Engineer: The target is the DUF4242 domain-containing protein from Mycolicibacterium thermoresistibile.

Target sequence: MRIHTVRLPCYLVEWYRPEFDTDQVGDTVARLDEGVATMCGEGVEVQLLMTLAMPSDETIFGVFAAHREEDVYEVCRRAGVPVERLATALDARIAGRPWTR

Starting minibinder: MSLEELKEKVREEFSELDEQIEELAENVEETPDDEDEQMFIAFEIMRDALKKRAEKSKDKNLYYILEALDFLLNQAEDMNKKLKERRKQ

Predicted complex (target, then binder):
């Protein structure tokens, strides 16, 4: 039934990439996708839901779905992309922000 | 502001952002119904993160991205309703 459907926590990750250009954004996203795919093949449930690159700010934002934040860190480690900041977005939503409006 | 006006402003300064906005819109359109709730949550998380950053920096590029994400969220909700109506037929 619908109650057995698992909703994974969401994590917001910020990656700071100084001096990156368009090609480096594509390479970074491809490596993140490969890390996710590899970890899924190992039985870890993790998804990269979306990315947004802001070259003028030298920052990439990403939203992951995963059971634990350590799985998100592992994807980033395998991708070779140091995490600038990570936050559990589910906790922020429960604290007072409805998703619709 | 219209989507075309927003795209024109983004295209003039950041051509990569225009591609990202279109890719996000395609992802919303192609997301299955059983996955669309989490995708909407992801859009909202991204918008909230950018809003907090824009309030600190007053970077006008962040405001344009916020307007694009708000527009995409509204468009995604409208498309979801149209898809559900067509599936009932």
């Amino acid at each position: 039934m619908r109650i057995h459907t698992v909703r994974l926590p969401c994590y917001l990750v910020e990656w700071y990439r100084p001096e990156f250009d368009t090609d480096q954004v594509g390479d970074t996203v491809a490596r993140l996708d490969e890390g996710v795919a590899t970890m899924c093949g190992e039985g870890v449930e993790v998804q990269l839901l979306m990315t947004l690159a802001m070259p003028s700010d030298e920052t990439i934002f990403g939203v992951f779905a995963a059971h634990r934040e350590e799985d998100v860190y592992e994807v980033c480690r395998r991708a070779g992309v140091p995490v600038e900041r990570l936050a559990t977005a589910l906790d922020a939503r429960i604290a007072g922000r409805p998703w619709t409006r | 502001m219209s989507l075309e006006e927003l795209k024109e402003k983004v295209r003039e300064e950041f051509s990569e952002l225009d591609e990202q906005i279109e890719e996000l819109a395609e992802n919303v359109e192609e997301t299955p119904d059983d996955e669309d709730e989490q995708m909407f949550i992801a859009f909202e998380i991204m918008r909230d993160a950018l809003k907090k950053r824009a309030e600190k920096s007053k970077d006008k590029n962040l405001y344009y991205i916020l307007e694009a994400l708000d527009f995409l969220l509204n468009q995604a909700e409208d498309m979801n309703k149209k898809l559900k109506e067509r599936r009932k037929q």

Analyst: All structures and outcomes here are model predictions, so experiments might show something different.

Engineer: What does Ala42Gln + Leu62Lys do to the binder? Ala42, in helix 2, rests on the target's Leu49, Met50 and Val63, and Leu62, in a loop, on its Met54.

Analyst: The variant is less likely to bind, by the model, and has no reliable pose. Both substitutions put polar groups against greasy surfaces, so either could be responsible.

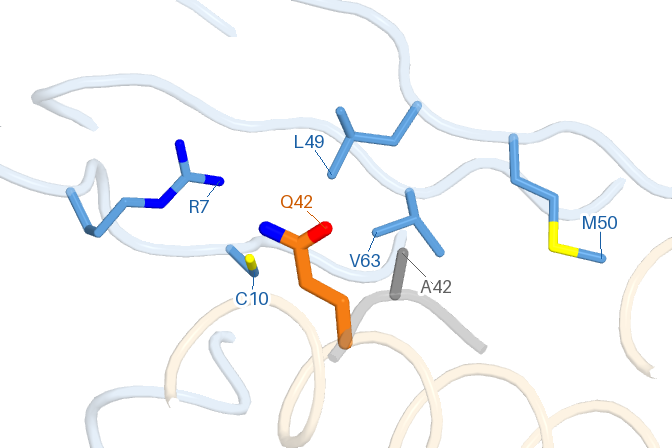
Ala42Gln near the target's Leu49, Met50 and Val63, with the old side chain gray, the new one orange and target residues blue. Here and below, any dashes link polar atoms that lie close in one sampled model; the description keeps to bonds found in a majority of the models.

Engineer: And Phe14Met + Glu44Gln? Phe14, in helix 1, has no lasting target contact, while Glu44, in helix 2, pairs with the target's Arg93 and touches its Trp99.

Analyst: Predicted affinity is lower, and the placement is uncertain. Glutamine cannot keep the salt bridge, but replacing Phe14 might also disturb the binder's own packing.

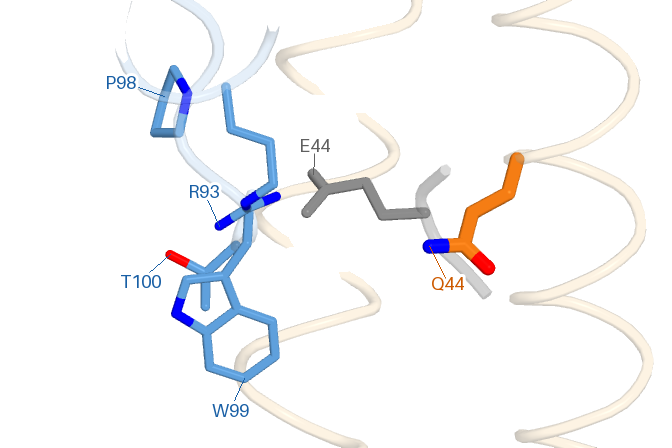
Glu44Gln on the earlier pose, with the target's Arg93 and Trp99.

Engineer: Glu16Thr + Ile45Tyr? Glu16, in helix 1, grazes the target's Thr22. Ile45, in helix 2, sits among its Cys10, Leu12, Val63 and Ala89.

Analyst: The modelled interface deteriorates, leaving no dependable pose. Tyrosine may be too bulky for that hydrophobic hollow, though it isn't tested alone.

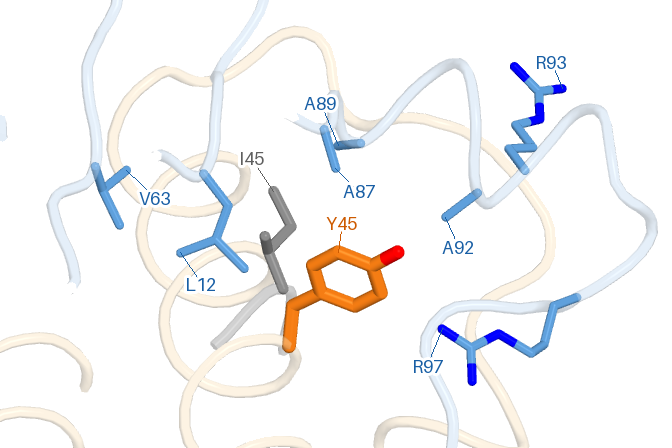
Ile45Tyr with the target's Leu12, Val63 and Ala89.

Engineer: What about Ala42Gln + Ile45Met, at those neighboring sites that share the target's Val63?

Analyst: Predicted affinity decreases, with no settled arrangement. Both variants carrying Gln42 lose ground, which suggests limited room there without isolating the cause.

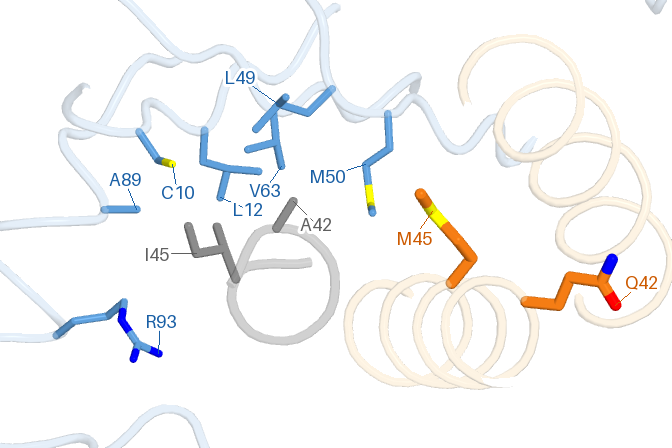
Ala42Gln + Ile45Met on the earlier pose, with the target's Leu12, Leu49 and Val63.

Engineer: Phe40Glu + Ile41Tyr, in helix 2? Phe40 lies against the target's Trp99, and Ile41 brushes its Cys10, Arg93 and Trp99.

Analyst: By the model, this one is less likely to bind and cannot be placed confidently. Losing an aromatic contact or crowding the adjacent site could explain it.

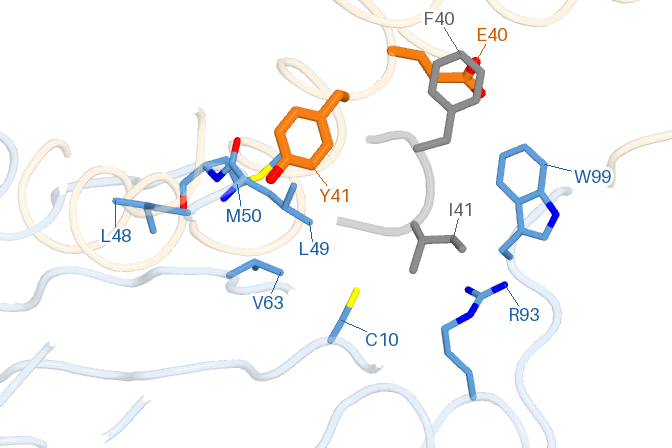
Phe40Glu + Ile41Tyr on the earlier pose, with the target's Cys10, Arg93 and Trp99.

Engineer: Met46His alone? This helix 2 methionine touches the target's Met50, Thr51, Leu52 and Phe61.

Analyst: Predicted affinity is lower, and no clear pose emerges. A rigid, polar ring probably fits this largely hydrophobic strand surface less well than flexible methionine. The starting design remains the incumbent.

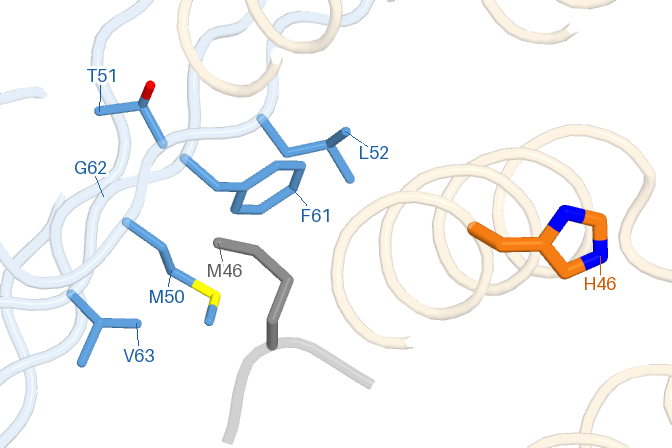
Met46His on the earlier pose, with the target's Met50, Leu52 and Phe61.

Engineer: Glu35Gln + Leu62Ile? Glu35, in helix 2, has no regular target partner, and Leu62 leans on the target's Met54.

Analyst: The modelled interface improves, making this the incumbent. The pose shifts, with Gln35 just reaching the target's Gln47 and Ile62 still on its Met54. The binder's Ala49 gains the target's Phe61, and its Ser57 hydrogen-bonds to the target's Asp57, while its Ile65 leaves Met54. Neither substitution can take sole credit.

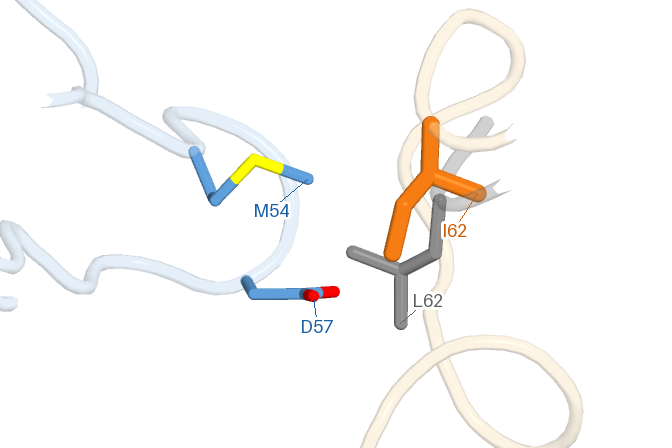
Leu62Ile with the target's Met54 and Asp57.

Engineer: Leu17Phe, at a helix 1 site with no steady hold on the target?

Analyst: Predicted affinity is about the same. The ring reaches the target's Pro55, but that contact apparently adds little, and the incumbent stays.

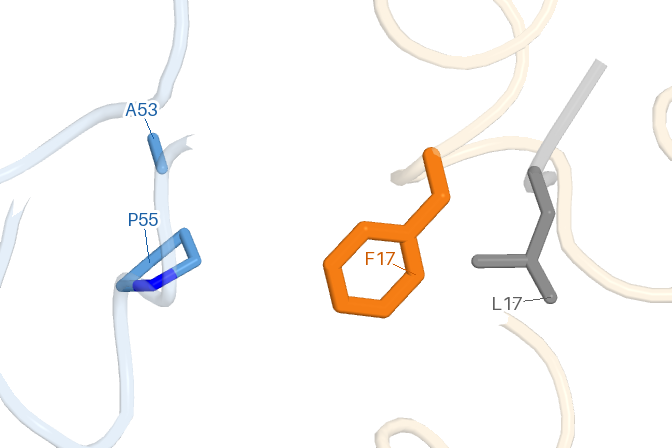
Leu17Phe with the target's Ala53 and Pro55.

Engineer: Ala49Leu + Ser57Gln? Ala49, in helix 2, faces the target's Leu12 and Phe61, and Ser57, in a loop, bonds to its Asp57.

Analyst: The variant is far less likely to bind, by the model, and lacks a trustworthy pose. Leucine may overfill a tight space, or glutamine may break the hydrogen bond.

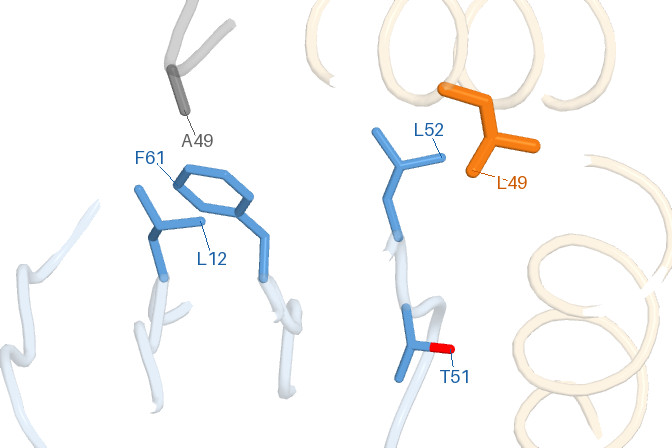
Ala49Leu on the earlier pose, with the target's Leu12 and Phe61.

Engineer: Asp48Pro? That helix 2 aspartate makes no consistent target contact.

Analyst: Predicted affinity decreases sharply, and the placement becomes unreliable. Proline lacks the backbone hydrogen a helix needs, so it probably distorts the main contact helix.

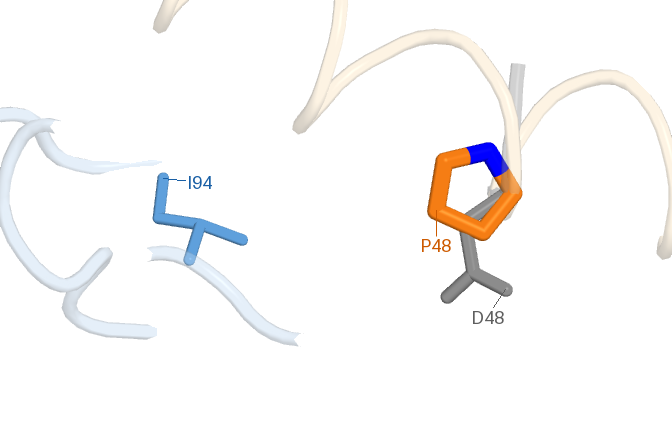
Asp48Pro near the target's Ile94.

Engineer: Leu24Arg + Gln38Phe? Leu24, in helix 1, skims the target's Met50. Gln38, in helix 2, hydrogen-bonds to the backbone of its Leu8 and touches its Leu49.

Analyst: The modelled interface deteriorates greatly, with no convincing pose. The ring might not fit, or arginine might disrupt packing between the binder's helices.

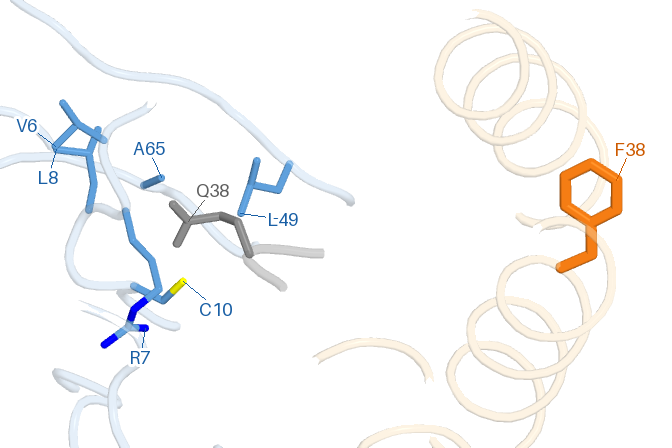
Gln38Phe on the earlier pose, with the target's Leu8, Leu49 and Ala65.

Engineer: And Gln38Leu alone, at that same site beside the target's Leu8 and Leu49?

Analyst: Predicted affinity is essentially unchanged, so it isn't kept. Leucine loses the hydrogen bond but covers the target's Leu49 and Ala65, apparently an even trade.

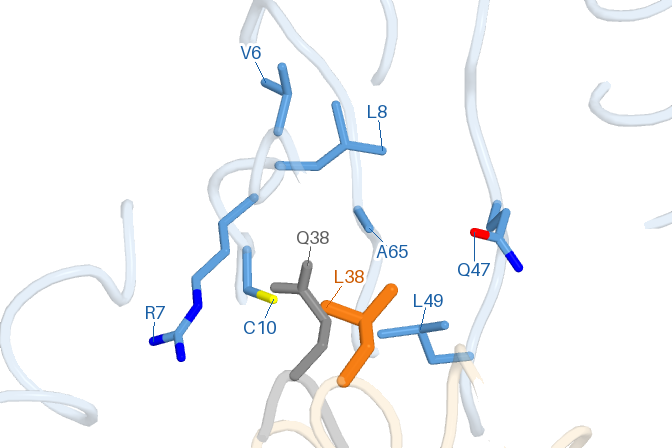
Gln38Leu with the target's Leu8, Leu49 and Ala65.

Engineer: Glu37Gln + Ile41Thr? In helix 2, Glu37 now touches the target's Trp99, and Ile41 its Arg7 and Cys10.

Analyst: The modelled interface holds about level, and the incumbent stands. Gln37 meets the target's Arg7 and Trp99, while Thr41 keeps its Cys10. This edge seems to tolerate neutral polar side chains.

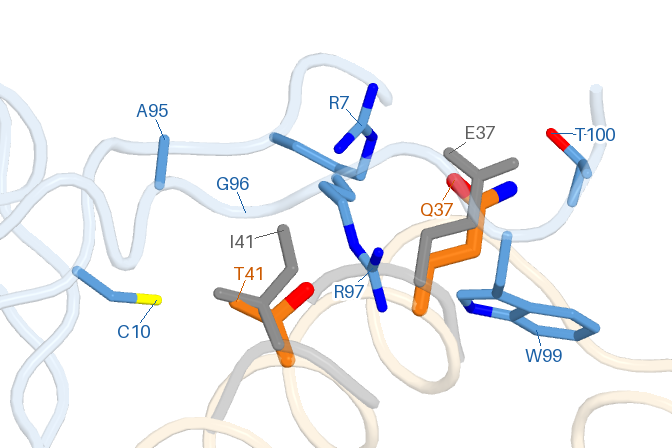
Glu37Gln + Ile41Thr with the target's Arg7, Cys10 and Trp99.

Engineer: Glu37Gln + Glu44Met? Glu37 touches the target's Trp99, whereas Glu44 has no steady partner in this incumbent.

Analyst: It is about as likely to bind, by the model, and isn't adopted. The pose moves, and neither new residue holds a target contact. Both acids appear dispensable in this background.

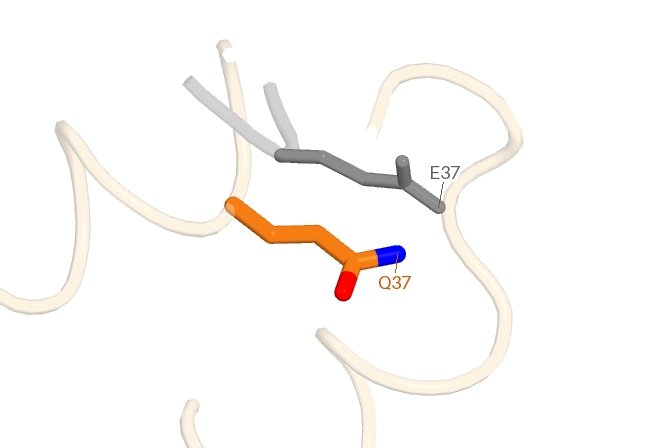
Glu37Gln, with the old binder laid onto the new pose and no target residue close enough to draw.

Engineer: Asp59Ser? This loop aspartate lies against the target's Met54, and in the starting design it was close to the target's Asp57.

Analyst: Predicted affinity increases greatly, and this becomes the incumbent. Ser59 itself has no stable target contact. As the pose shifts, the binder's Arg53 gains a salt bridge to the target's Asp57 and a hydrogen bond to its Thr59, and the binder's Tyr64 reaches the target's Ser56. Some contacts go, including the binder's Gln20 with the backbone of the target's Ala53. Relief of repulsion between the aspartates is a plausible cause.

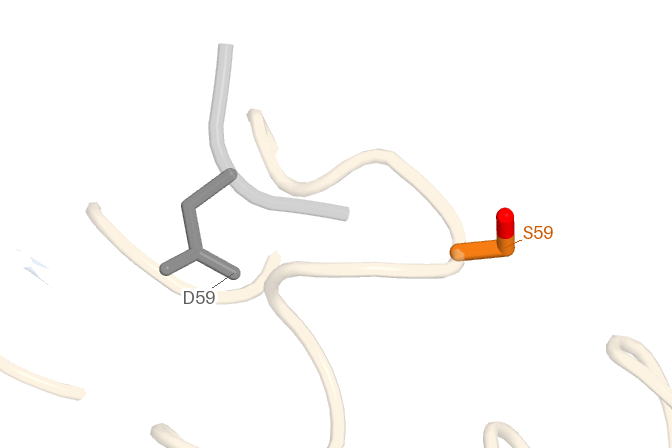
Asp59Ser, with the old binder laid onto the new pose and no target residue close enough to draw.

Engineer: Phe14Tyr + Glu23Lys, both in helix 1 and without steady target contacts?

Analyst: Predicted affinity is much lower. Neither new residue engages the target, yet the pose changes and helix 3 loses contacts, including the binder's Ala68 with the target's Leu52 and Met54. The effect is presumably indirect.

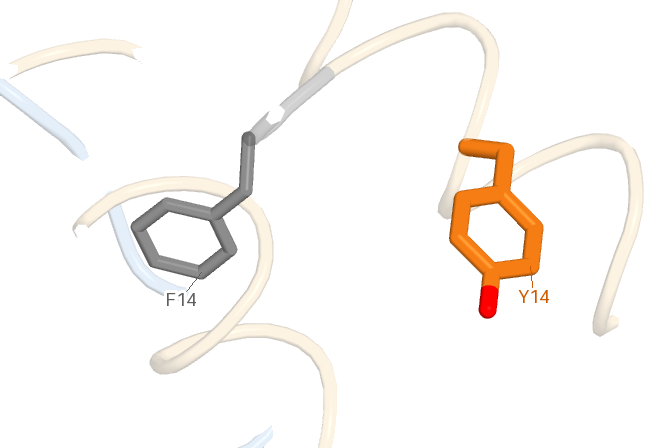
Phe14Tyr, with the old binder laid onto the new pose and no target residue close enough to draw.

Engineer: Glu23Lys + Glu44Lys? Neither glutamate has a regular partner on the target.

Analyst: The modelled interface deteriorates markedly. The lysines find no steady partners either, and in the shifted pose the binder's Arg53 loses its salt bridge to the target's Asp57. Added positive charge may be unwelcome near the target's arginines, although the contacts don't establish that.

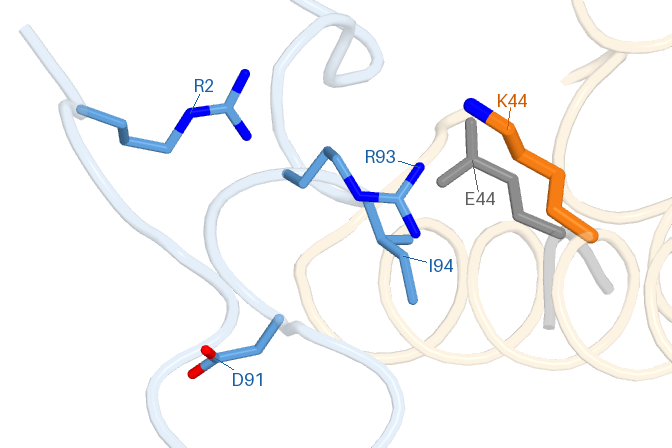
Glu44Lys with the target's Arg2, Asp91 and Arg93.

Engineer: Gln38Leu + Ile41Thr? Gln38 currently bonds to the backbone of the target's Leu8 and touches its Leu49 and Ala65. Ile41 touches its Val6 and Ile94.

Analyst: The variant is more likely to bind, by the model, and takes over as incumbent. Leu38 lies on the target's Leu49 and Ala65, and Thr41 meets its Cys10, which the binder's Ile45 releases. Both substitutions appeared in earlier variants that made little difference, so the gain may depend on their pairing or on the Ser59 background.

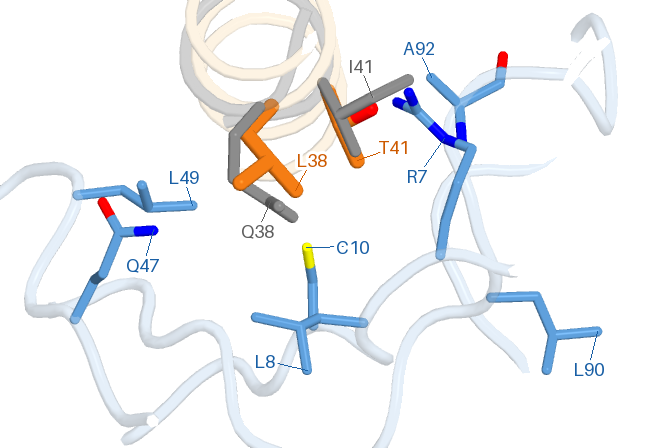
Gln38Leu + Ile41Thr with the target's Leu8, Cys10 and Leu49.

Engineer: Phe14Tyr + Glu44Lys, where neither original residue holds on to the target?

Analyst: Predicted affinity decreases steeply, so the incumbent stays. Lys44 touches the target's Gly96, Tyr14 has no steady contact, and the pose shifts, separating the binder's Thr41 from the target's Cys10. Every pairing of Tyr14, Lys23 and Lys44 fares much worse, so probably more than one is harmful.

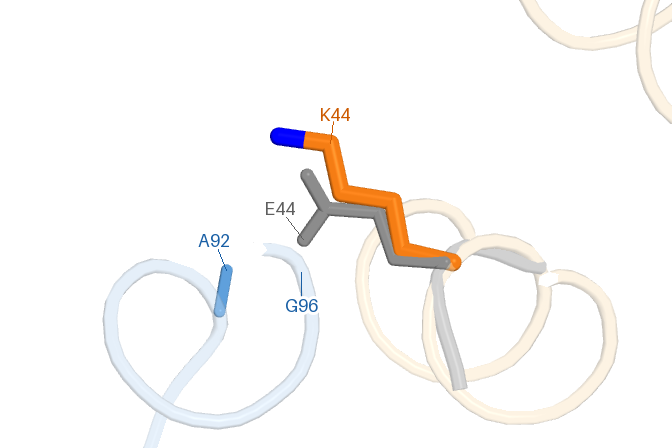
Glu44Lys with the target's Ala92 and Gly96.

Engineer: Which design is best overall?

Analyst: The one carrying Glu35Gln + Gln38Leu + Ile41Thr + Asp59Ser + Leu62Ile. Its predicted affinity is far higher than the starting design's, and its interface is confidently modelled.

Final sequence: MSLEELKEKVREEFSELDEQIEELAENVEETPDDQDELMFTAFEIMRDALKKRAEKSKSKNIYYILEALDFLLNQAEDMNKKLKERRKQ

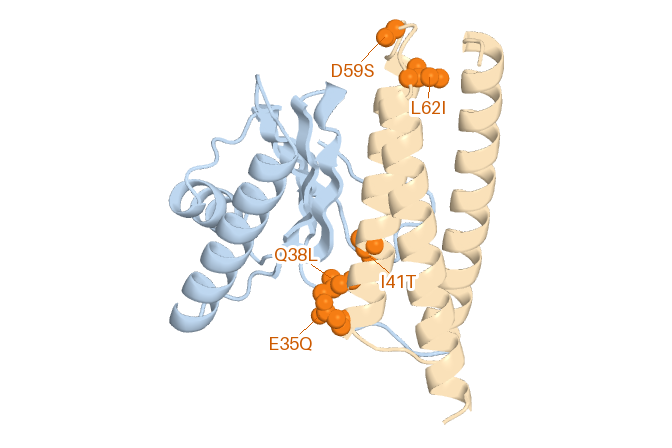
The final complex, with the target pale blue, the binder pale orange and side chains that differ from the start as orange spheres.

Engineer: So what does this target want from a binder?

Analyst: The predictions favor an intact helix laid across its hydrophobic strands. The binder's Leu38, Met39, Phe43, Ile45 and Met46 supply nonpolar side chains to a surface including the target's Leu12, Leu49, Met50, Leu52, Phe61 and Val63. Small residues seem to suit binder positions 42 and 49, and threonine fits at 41. From helix 3, Tyr64, Ala68, Phe71 and Leu72 cover the patch around the target's Leu52 and Met54.

Polar contacts belong at the edges. The binder's Asp34, Gln35 and Glu37 meet the target's Arg2, Gln47 and His4 respectively, and its Arg53 engages the target's Asp57 and Thr59.

In the binder, the predictions argue against aspartate at 59, histidine at 46 and proline within the contact helix. On evidence from paired substitutions only, they also discourage larger side chains at 42, 45 and 49, tyrosine at 14, and lysine at 23 or 44.